Eighteen variants of a minibinder against a Dictyostelium GST domain

The surface this binder covers is mostly helical. Leucine, isoleucine, valine and aromatic side chains lie alongside a lysine, glutamates and a few neutral polar groups, and neighboring loops complete the patch. It belongs to the GST N-terminal domain of DDB_G0274223, a glutathione S-transferase domain-containing protein from Dictyostelium discoideum.

Target sequence: KVDYIFYTNNTPNTYKIKLILLELEKKHSITFESRYINITKKENYSDEFVKINPNKKVPAIVDQTGEKPFVVFESVSILIYLAQKYNTFL

The binder has 63 residues and meets the target with two helices.

Starting sequence: SMEQFFKEFKASLQEDIQKLENLEEKYKGDPGAKKFRRILRDARIRLQDILEIVDAILAAFHQ

Backbone model:
């Protein structure tokens, strides 16, 4: 089981989160899996995705490192969350 | 195009940098928020580092 699930539509807006996750993978040995959400086909409105992120937007991550999965969405919120958890992006 | 991708990436980085700057200013005078302001600053600096790389890539398209 990976530490984080990263929901993305592979657009420039989401790419900064991927770069941060790649850095954490290298420096903190976390694992993550990217899952593509096709906005053009409205997969962000699917029952499956809405259960994860009621805001229906990407990027979003699911932190699976704790006892229960914890969802964070909105790019700045994700950045702050990861920076706090790993005590900055050293 | 690759150039258009990086232009959009730059705009996205600038937007989030601005949001982080606004948050840093909001908590500037709050001594109870010292750790939080450091986290905000660190996140902003990381995005600014990425932006410098993106700017160099974009400059290369015009050489």
């Amino acid at each position: 089981k990976v530490d984080y699930i990263f929901y993305t539509n592979n657009t420039p807006n989401t790419y900064k989160i991927k770069l941060i996750l790649l850095e954490l993978e290298k420096k903190h040995s976390i694992t993550f899996e990217s899952r593509y959400i096709n906005i053009t086909k409205k997969e962000n409105y699917s029952d499956e995705f809405v259960k994860i992120n009621p805001n229906k937007k990407v990027p979003a991550i699911v932190d699976q490192t704790g006892e229960k999965p914890f969802v964070v969405f909105e790019s700045v919120s994700i950045l702050i969350y990861l920076a706090q958890k790993y005590n900055t992006f050293l | 195009s690759m150039e258009q991708f990086f232009k959009e990436f730059k705009a996205s980085l600038q937007e989030d940098i601005q949001k982080l700057e606004n948050l840093e200013e909001k908590y500037k005078g709050d001594p109870g928020a010292k750790k939080f302001r450091r986290i905000l600053r660190d996140a902003r600096i990381r995005l600014q580092d990425i932006l410098e790389i993106v700017d160099a890539i974009l400059a290369a398209f015009h050489q």

Structures and outcomes here are computed rather than measured, with each effect drawn from a comparison of predicted interfaces. Every variant is made from the best design so far, called the incumbent, and judged against it.

1. I39A, in the binder's second helix, is predicted to be harmless. Alanine rests against target Ala83 and Gln84 just as isoleucine does, and binder Arg46 picks up a contact with target Ile20. The extra carbons of isoleucine seem to add little, but with no gain the starting design remains the incumbent.

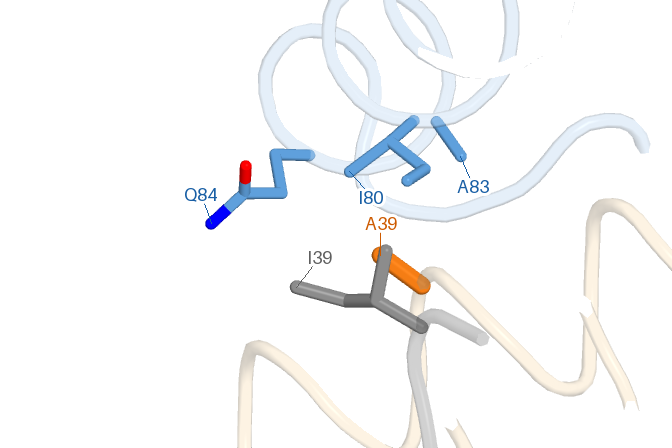
I39A beside target Ile80, Ala83 and Gln84, with the old side chain in gray, the new one in orange and target residues in blue. The close-ups each come from a single predicted structure, whose polar contacts are dashed; the description keeps to bonds found in a majority of the models.

2. With F9W, in the first helix, predicted binding is much weaker. Binder Phe9 nestles among target Pro12, Tyr15, Lys16 and Leu19, whereas the tryptophan variant cannot be placed reliably on the target. The double ring may be too large for this spot, and phenylalanine stays.

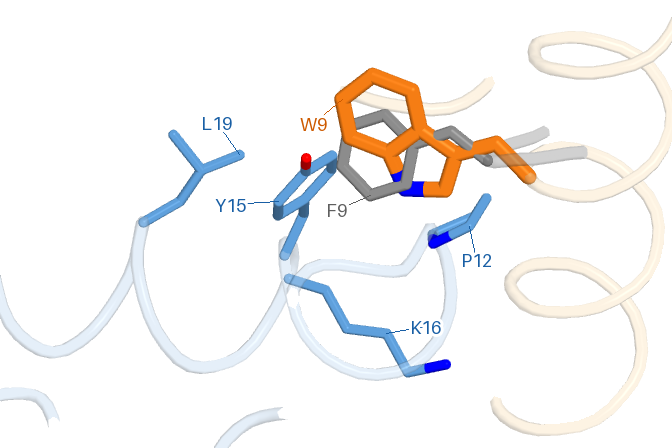
F9W with target Pro12, Tyr15, Lys16 and Leu19.

3. A43L, in the second helix, is predicted to improve binding. Alanine only grazes target Phe89, but leucine reaches Leu79, Ile80, Ala83 and Phe89, probably filling a hydrophobic space that a methyl group leaves open. Binder Phe36 also gains a contact with target Gln84, while binder Leu13 and Ile50 lose theirs with target Lys16 and Leu19, respectively. This variant becomes the incumbent.

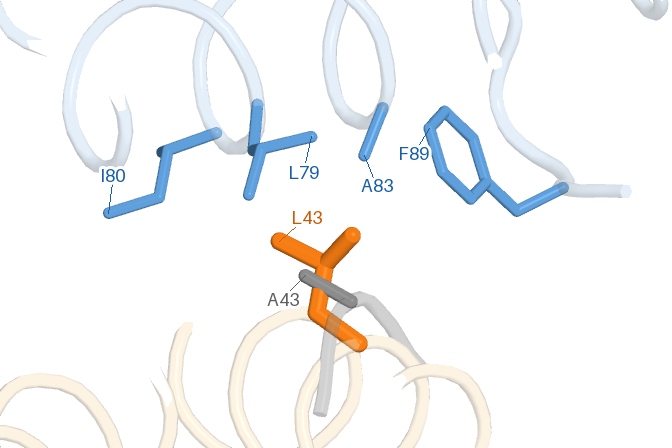
A43L among target Leu79, Ile80, Ala83 and Phe89.

4. F9W, now in the design carrying Leu43, has a strongly negative predicted effect. This time the contacts can be read: tryptophan keeps target Pro12 and Tyr15 but loses Lys16 and Leu19. The larger ring touches less of the target, which suggests that it cannot settle where phenylalanine does.

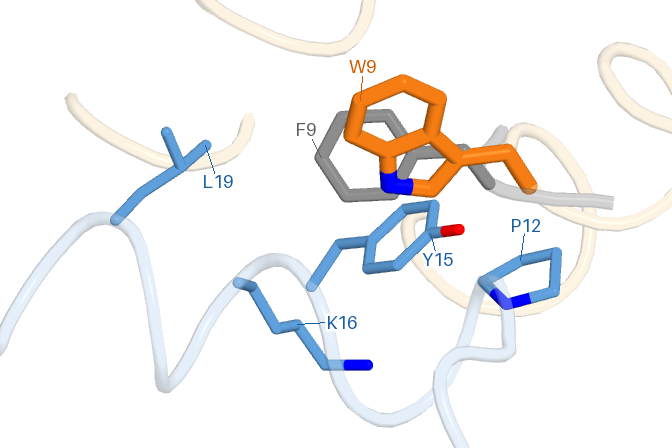
F9W shown against target Pro12, Tyr15, Lys16 and Leu19.

5. K35G, in the second helix, leaves predicted binding about the same. Lysine only brushes target Asn87, and glycine makes no lasting contact, so there is apparently little to lose. Glycine generally destabilizes helices, though no cost shows here. The incumbent keeps Lys35.

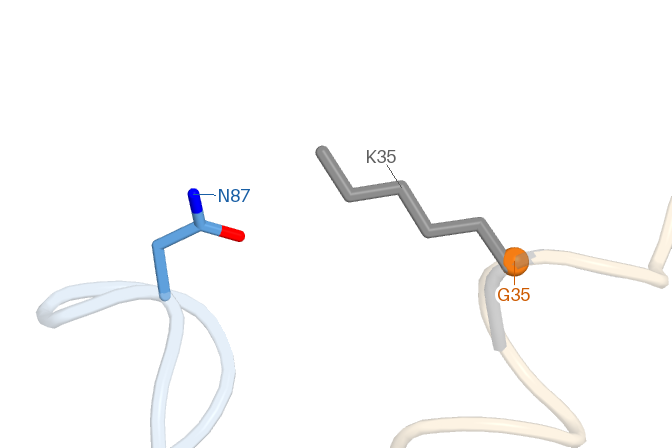
K35G near target Asn87.

6. L47Y, also in the second helix, is predicted to impair binding severely. Tyrosine retains leucine's contact with target Leu79 and adds Lys16, to which binder Ser12 gains a backbone hydrogen bond. However, binder Phe9 loses target Tyr15, binder Leu20 loses target Val76, and binder Asp16 is no longer close to target Glu74. A plausible reading is that the bulky phenol disturbs the seating of the first helix. Leucine stays.

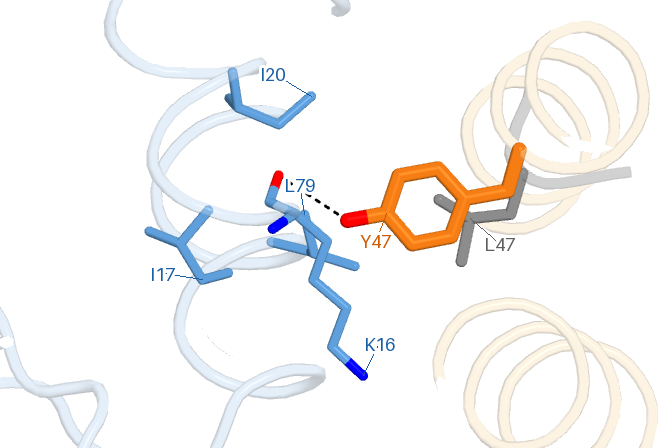
L47Y with target Lys16, Ile17, Ile20 and Leu79.

7. Predicted binding is stronger with F5W, near the start of the first helix. Both rings lie against target Pro12 and Tyr15, and binder Ser12 gains a hydrogen bond to the backbone of target Asn13. Aromatic faces pair well with proline and tyrosine rings, and the broader indole may cover them more fully. The incumbent is now F5W/A43L.

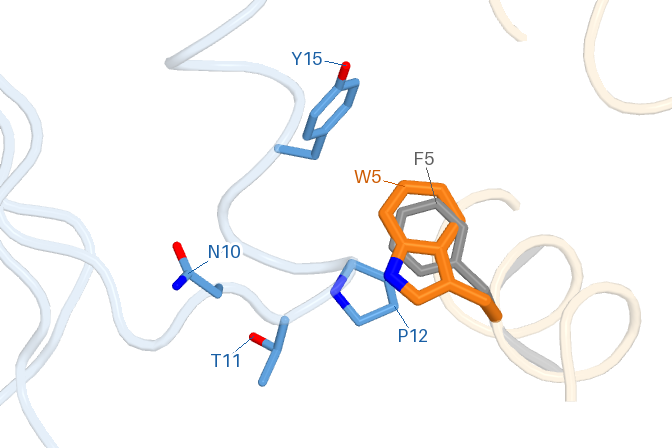
F5W beside target Asn10, Thr11, Pro12 and Tyr15.

8. S12E, in the first helix, is predicted to be very harmful. Serine hydrogen-bonds to target Lys16 and the backbone of Asn13. Glutamate still touches Asn13 and forms a salt bridge with Lys16, but the backbone bond disappears and binder Leu47 loses target Leu79. Despite the attractive ion pair, a long, charged side chain may fit poorly here, one turn from the binder's own Asp16.

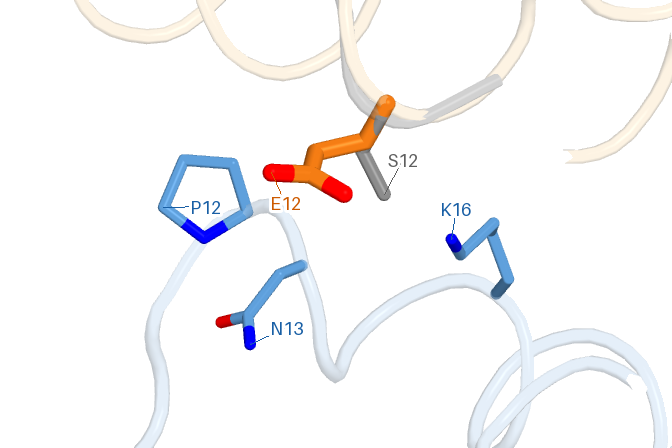
S12E with target Pro12, Asn13 and Lys16.

9. The predicted effect of K35R is neutral. In the incumbent, binder Lys35 has no persistent partner on the target, while arginine hydrogen-bonds to the target's loop residue Asn87. Such a peripheral bond probably offers little over bonding to water, and the substitution is not carried forward.

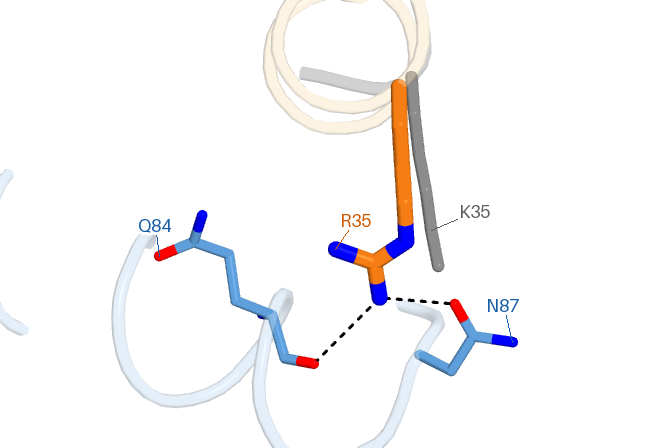
K35R near target Gln84 and Asn87.

10. D16R, in the first helix, makes predicted binding far weaker. Binder Asp16 forms a salt bridge with target Lys16, hydrogen-bonds to Ser75 and touches Val76, although it also sits near the negative Glu74. Arginine might seem a better neighbor for that glutamate, but the variant has no dependable modelled position. Putting a long cation beside target Lys16 is a likely cause.

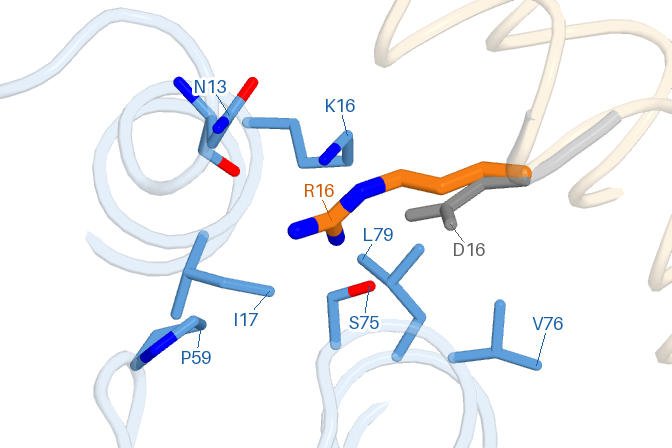
D16R laid onto the earlier design's pose, with target residues including Lys16, Ser75, Val76 and Leu79.

11. D16F is predicted to impair binding greatly. How this variant sits on the target is uncertain, so its contacts cannot be described. A phenyl ring can replace neither the salt bridge to target Lys16 nor the hydrogen bond to Ser75, and hydrophobic bulk near Val76 apparently does not compensate.

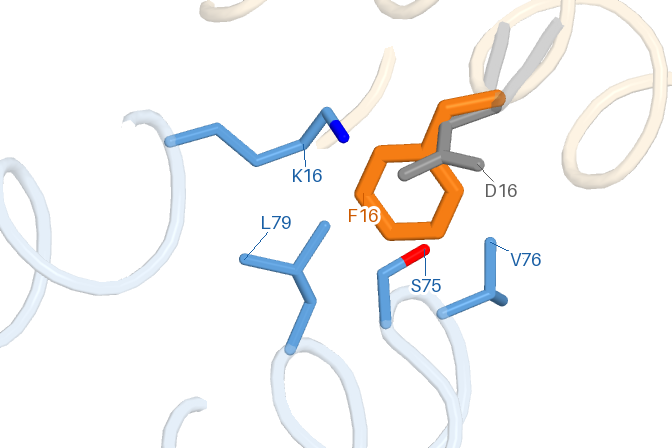
D16F laid onto the earlier design's pose, beside target Lys16, Ser75, Val76 and Leu79.

12. R38G, in the second helix, is predicted to be harmless. Binder Arg38 hydrogen-bonds to target Asn87 in the starting design, but has no stable target contact in the incumbent, and glycine has none either. That fits the flat result, and the incumbent is unchanged.

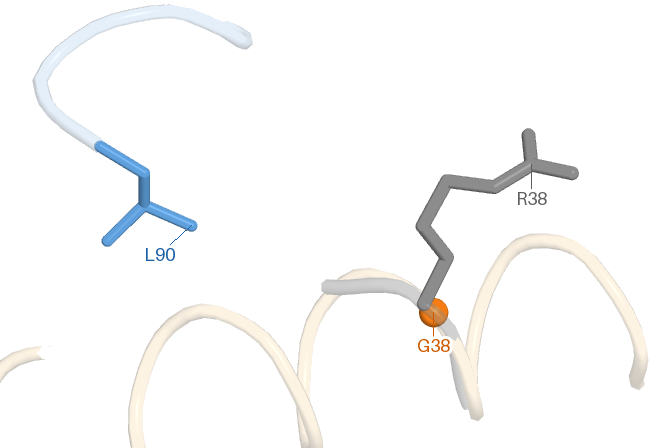
R38G with target Leu90.

13. For D16N, the predicted effect is strongly negative, and no trustworthy arrangement of the complex emerges. Asparagine is nearly the size of aspartate and can still form hydrogen bonds, but it is neutral. This points to the charge, and presumably the salt bridge with target Lys16, as a major part of what binder Asp16 provides.

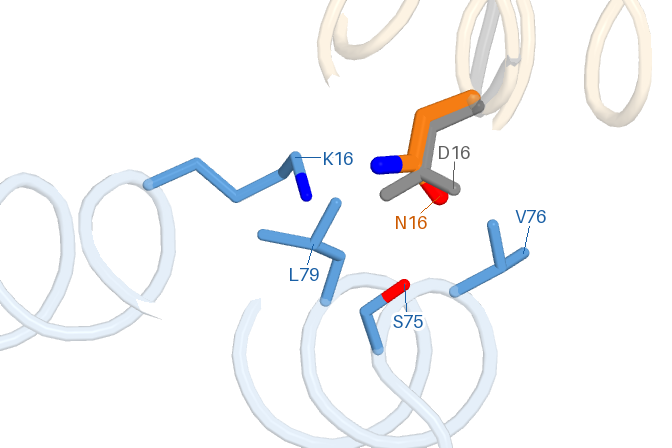
D16N superimposed on the earlier design's pose, with target Lys16, Ser75, Val76 and Leu79.

14. Predicted binding is much weaker with D16E. Glutamate stays against target Val76 and near Glu74, but loses the Lys16 salt bridge and hydrogen-bonds to Ser77 instead of Ser75. The binder shifts: its Ser12 loses the backbone bond to target Asn13, its Leu43 leaves target Ala83, and its Leu47 leaves target Leu79. Charge alone seems insufficient when the side chain is one methylene longer, and aspartate stays.

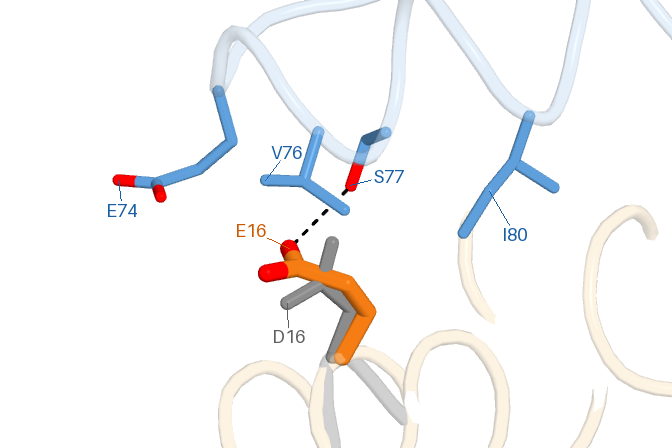
D16E with the old binder laid onto the new pose, near target Glu74, Val76, Ser77 and Ile80.

15. D42E, in the second helix, makes no appreciable difference to predicted binding. Neither the incumbent's aspartate nor the glutamate holds a contact with the target. The same lengthening that is so costly at binder position 16 is tolerated here, probably because there is no interface geometry to preserve. The incumbent keeps Asp42.

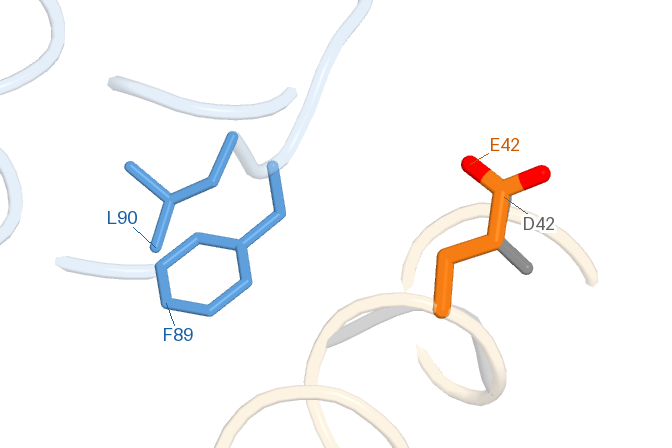
D42E near target Phe89 and Leu90.

16. R46W, in the second helix, is predicted to be helpful. Arginine forms a salt bridge with target Glu23 in the starting design, but in the incumbent it only leans on Phe89. Tryptophan spreads across target Leu19, Ile20, Phe89 and Leu90, a nonpolar patch that plausibly suits an indole better than a charged group. Elsewhere, binder Leu47 regains contact with target Lys16, and binder Ser12 loses its backbone bond to target Asn13. The incumbent becomes F5W/A43L/R46W.

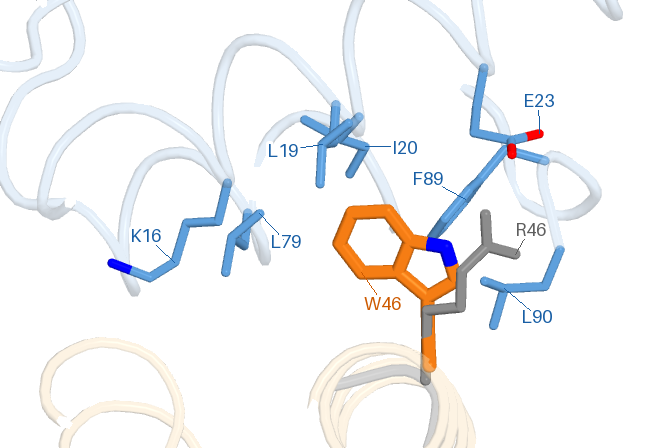
R46W among target residues including Leu19, Ile20, Glu23, Phe89 and Leu90.

17. W5Y weakens predicted binding. Tyrosine keeps the contact with target Pro12 but gives up Tyr15, and binder Leu13 loses target Lys16. Since tryptophan also outranks phenylalanine here, the breadth of its ring system seems to matter more than aromatic character alone. Binder Trp5 is retained.

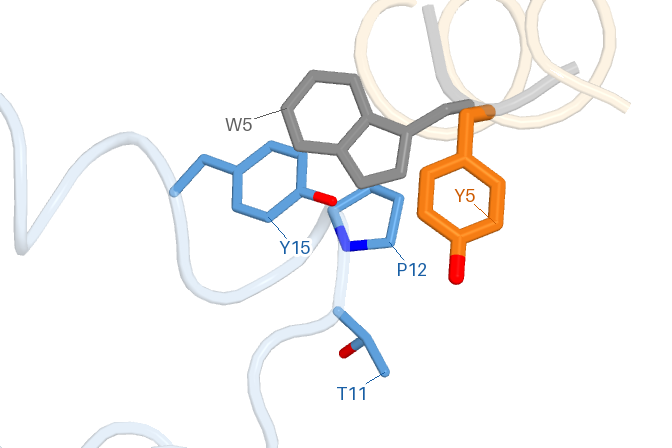
W5Y beside target Thr11, Pro12 and Tyr15.

18. S12N has a neutral predicted effect. In this incumbent, serine simply rests against target Asn13. Asparagine does the same and adds a hydrogen bond to target Lys16, while binder Leu13 and Leu20 lose contact with target Lys16 and Ile80, respectively. The gain and losses may cancel, and serine stays.

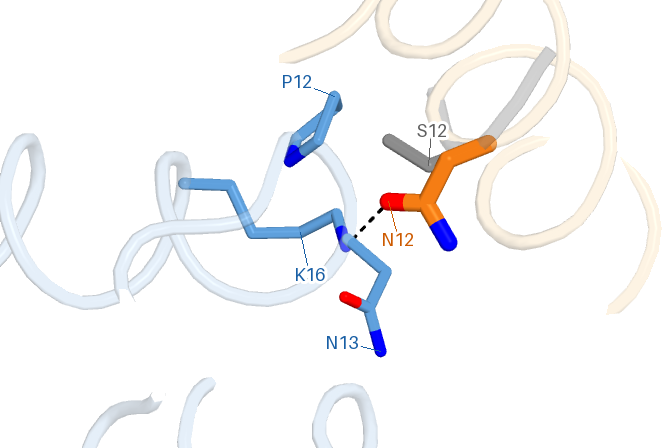
S12N with target Pro12, Asn13 and Lys16.

The best design overall is F5W/A43L/R46W. Its predicted binding is far stronger than that of the starting design, and its interface is modelled with confidence.

Final sequence: SMEQWFKEFKASLQEDIQKLENLEEKYKGDPGAKKFRRILRDLRIWLQDILEIVDAILAAFHQ

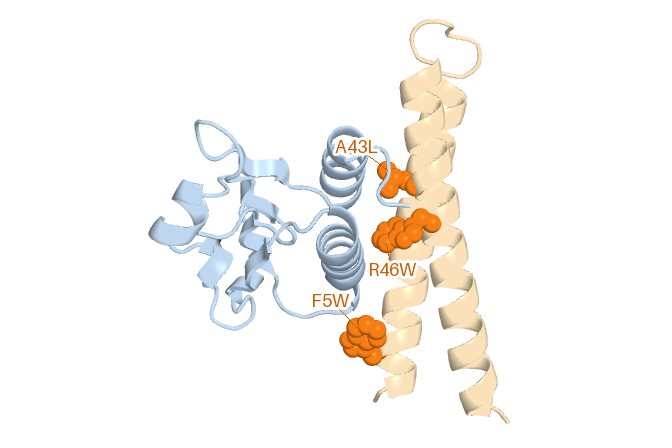
The final complex, with the target in pale blue, the binder in pale orange and the side chains that differ from the start as orange spheres.

What does this target want from a binder? The predictions favor an aspartate at binder position 16, bridging to target Lys16 and hydrogen-bonding to Ser75. Both its charge and its length appear to matter, since arginine, phenylalanine, asparagine and glutamate all fare far worse. One turn away, binder position 12 accepts the compact, neutral serine or asparagine, but not glutamate.

Around that polar site, the predictions favor hydrophobic side chains sized to each spot. These are tryptophan at binder position 5 over target Pro12 and Tyr15, leucine at 43 against target Leu79, Ile80, Ala83 and Phe89, and tryptophan at 46 across target Leu19, Ile20, Phe89 and Leu90. Extra bulk is not always welcome: binder position 9 favors phenylalanine over tryptophan, and 47 favors leucine over tyrosine, both by a wide margin.

Binder positions 35, 38, 39 and 42 are indifferent to the substitutions tried. An added hydrogen bond or salt bridge does not by itself improve predicted binding here, so each new contact is best weighed against what the rest of the interface gives up.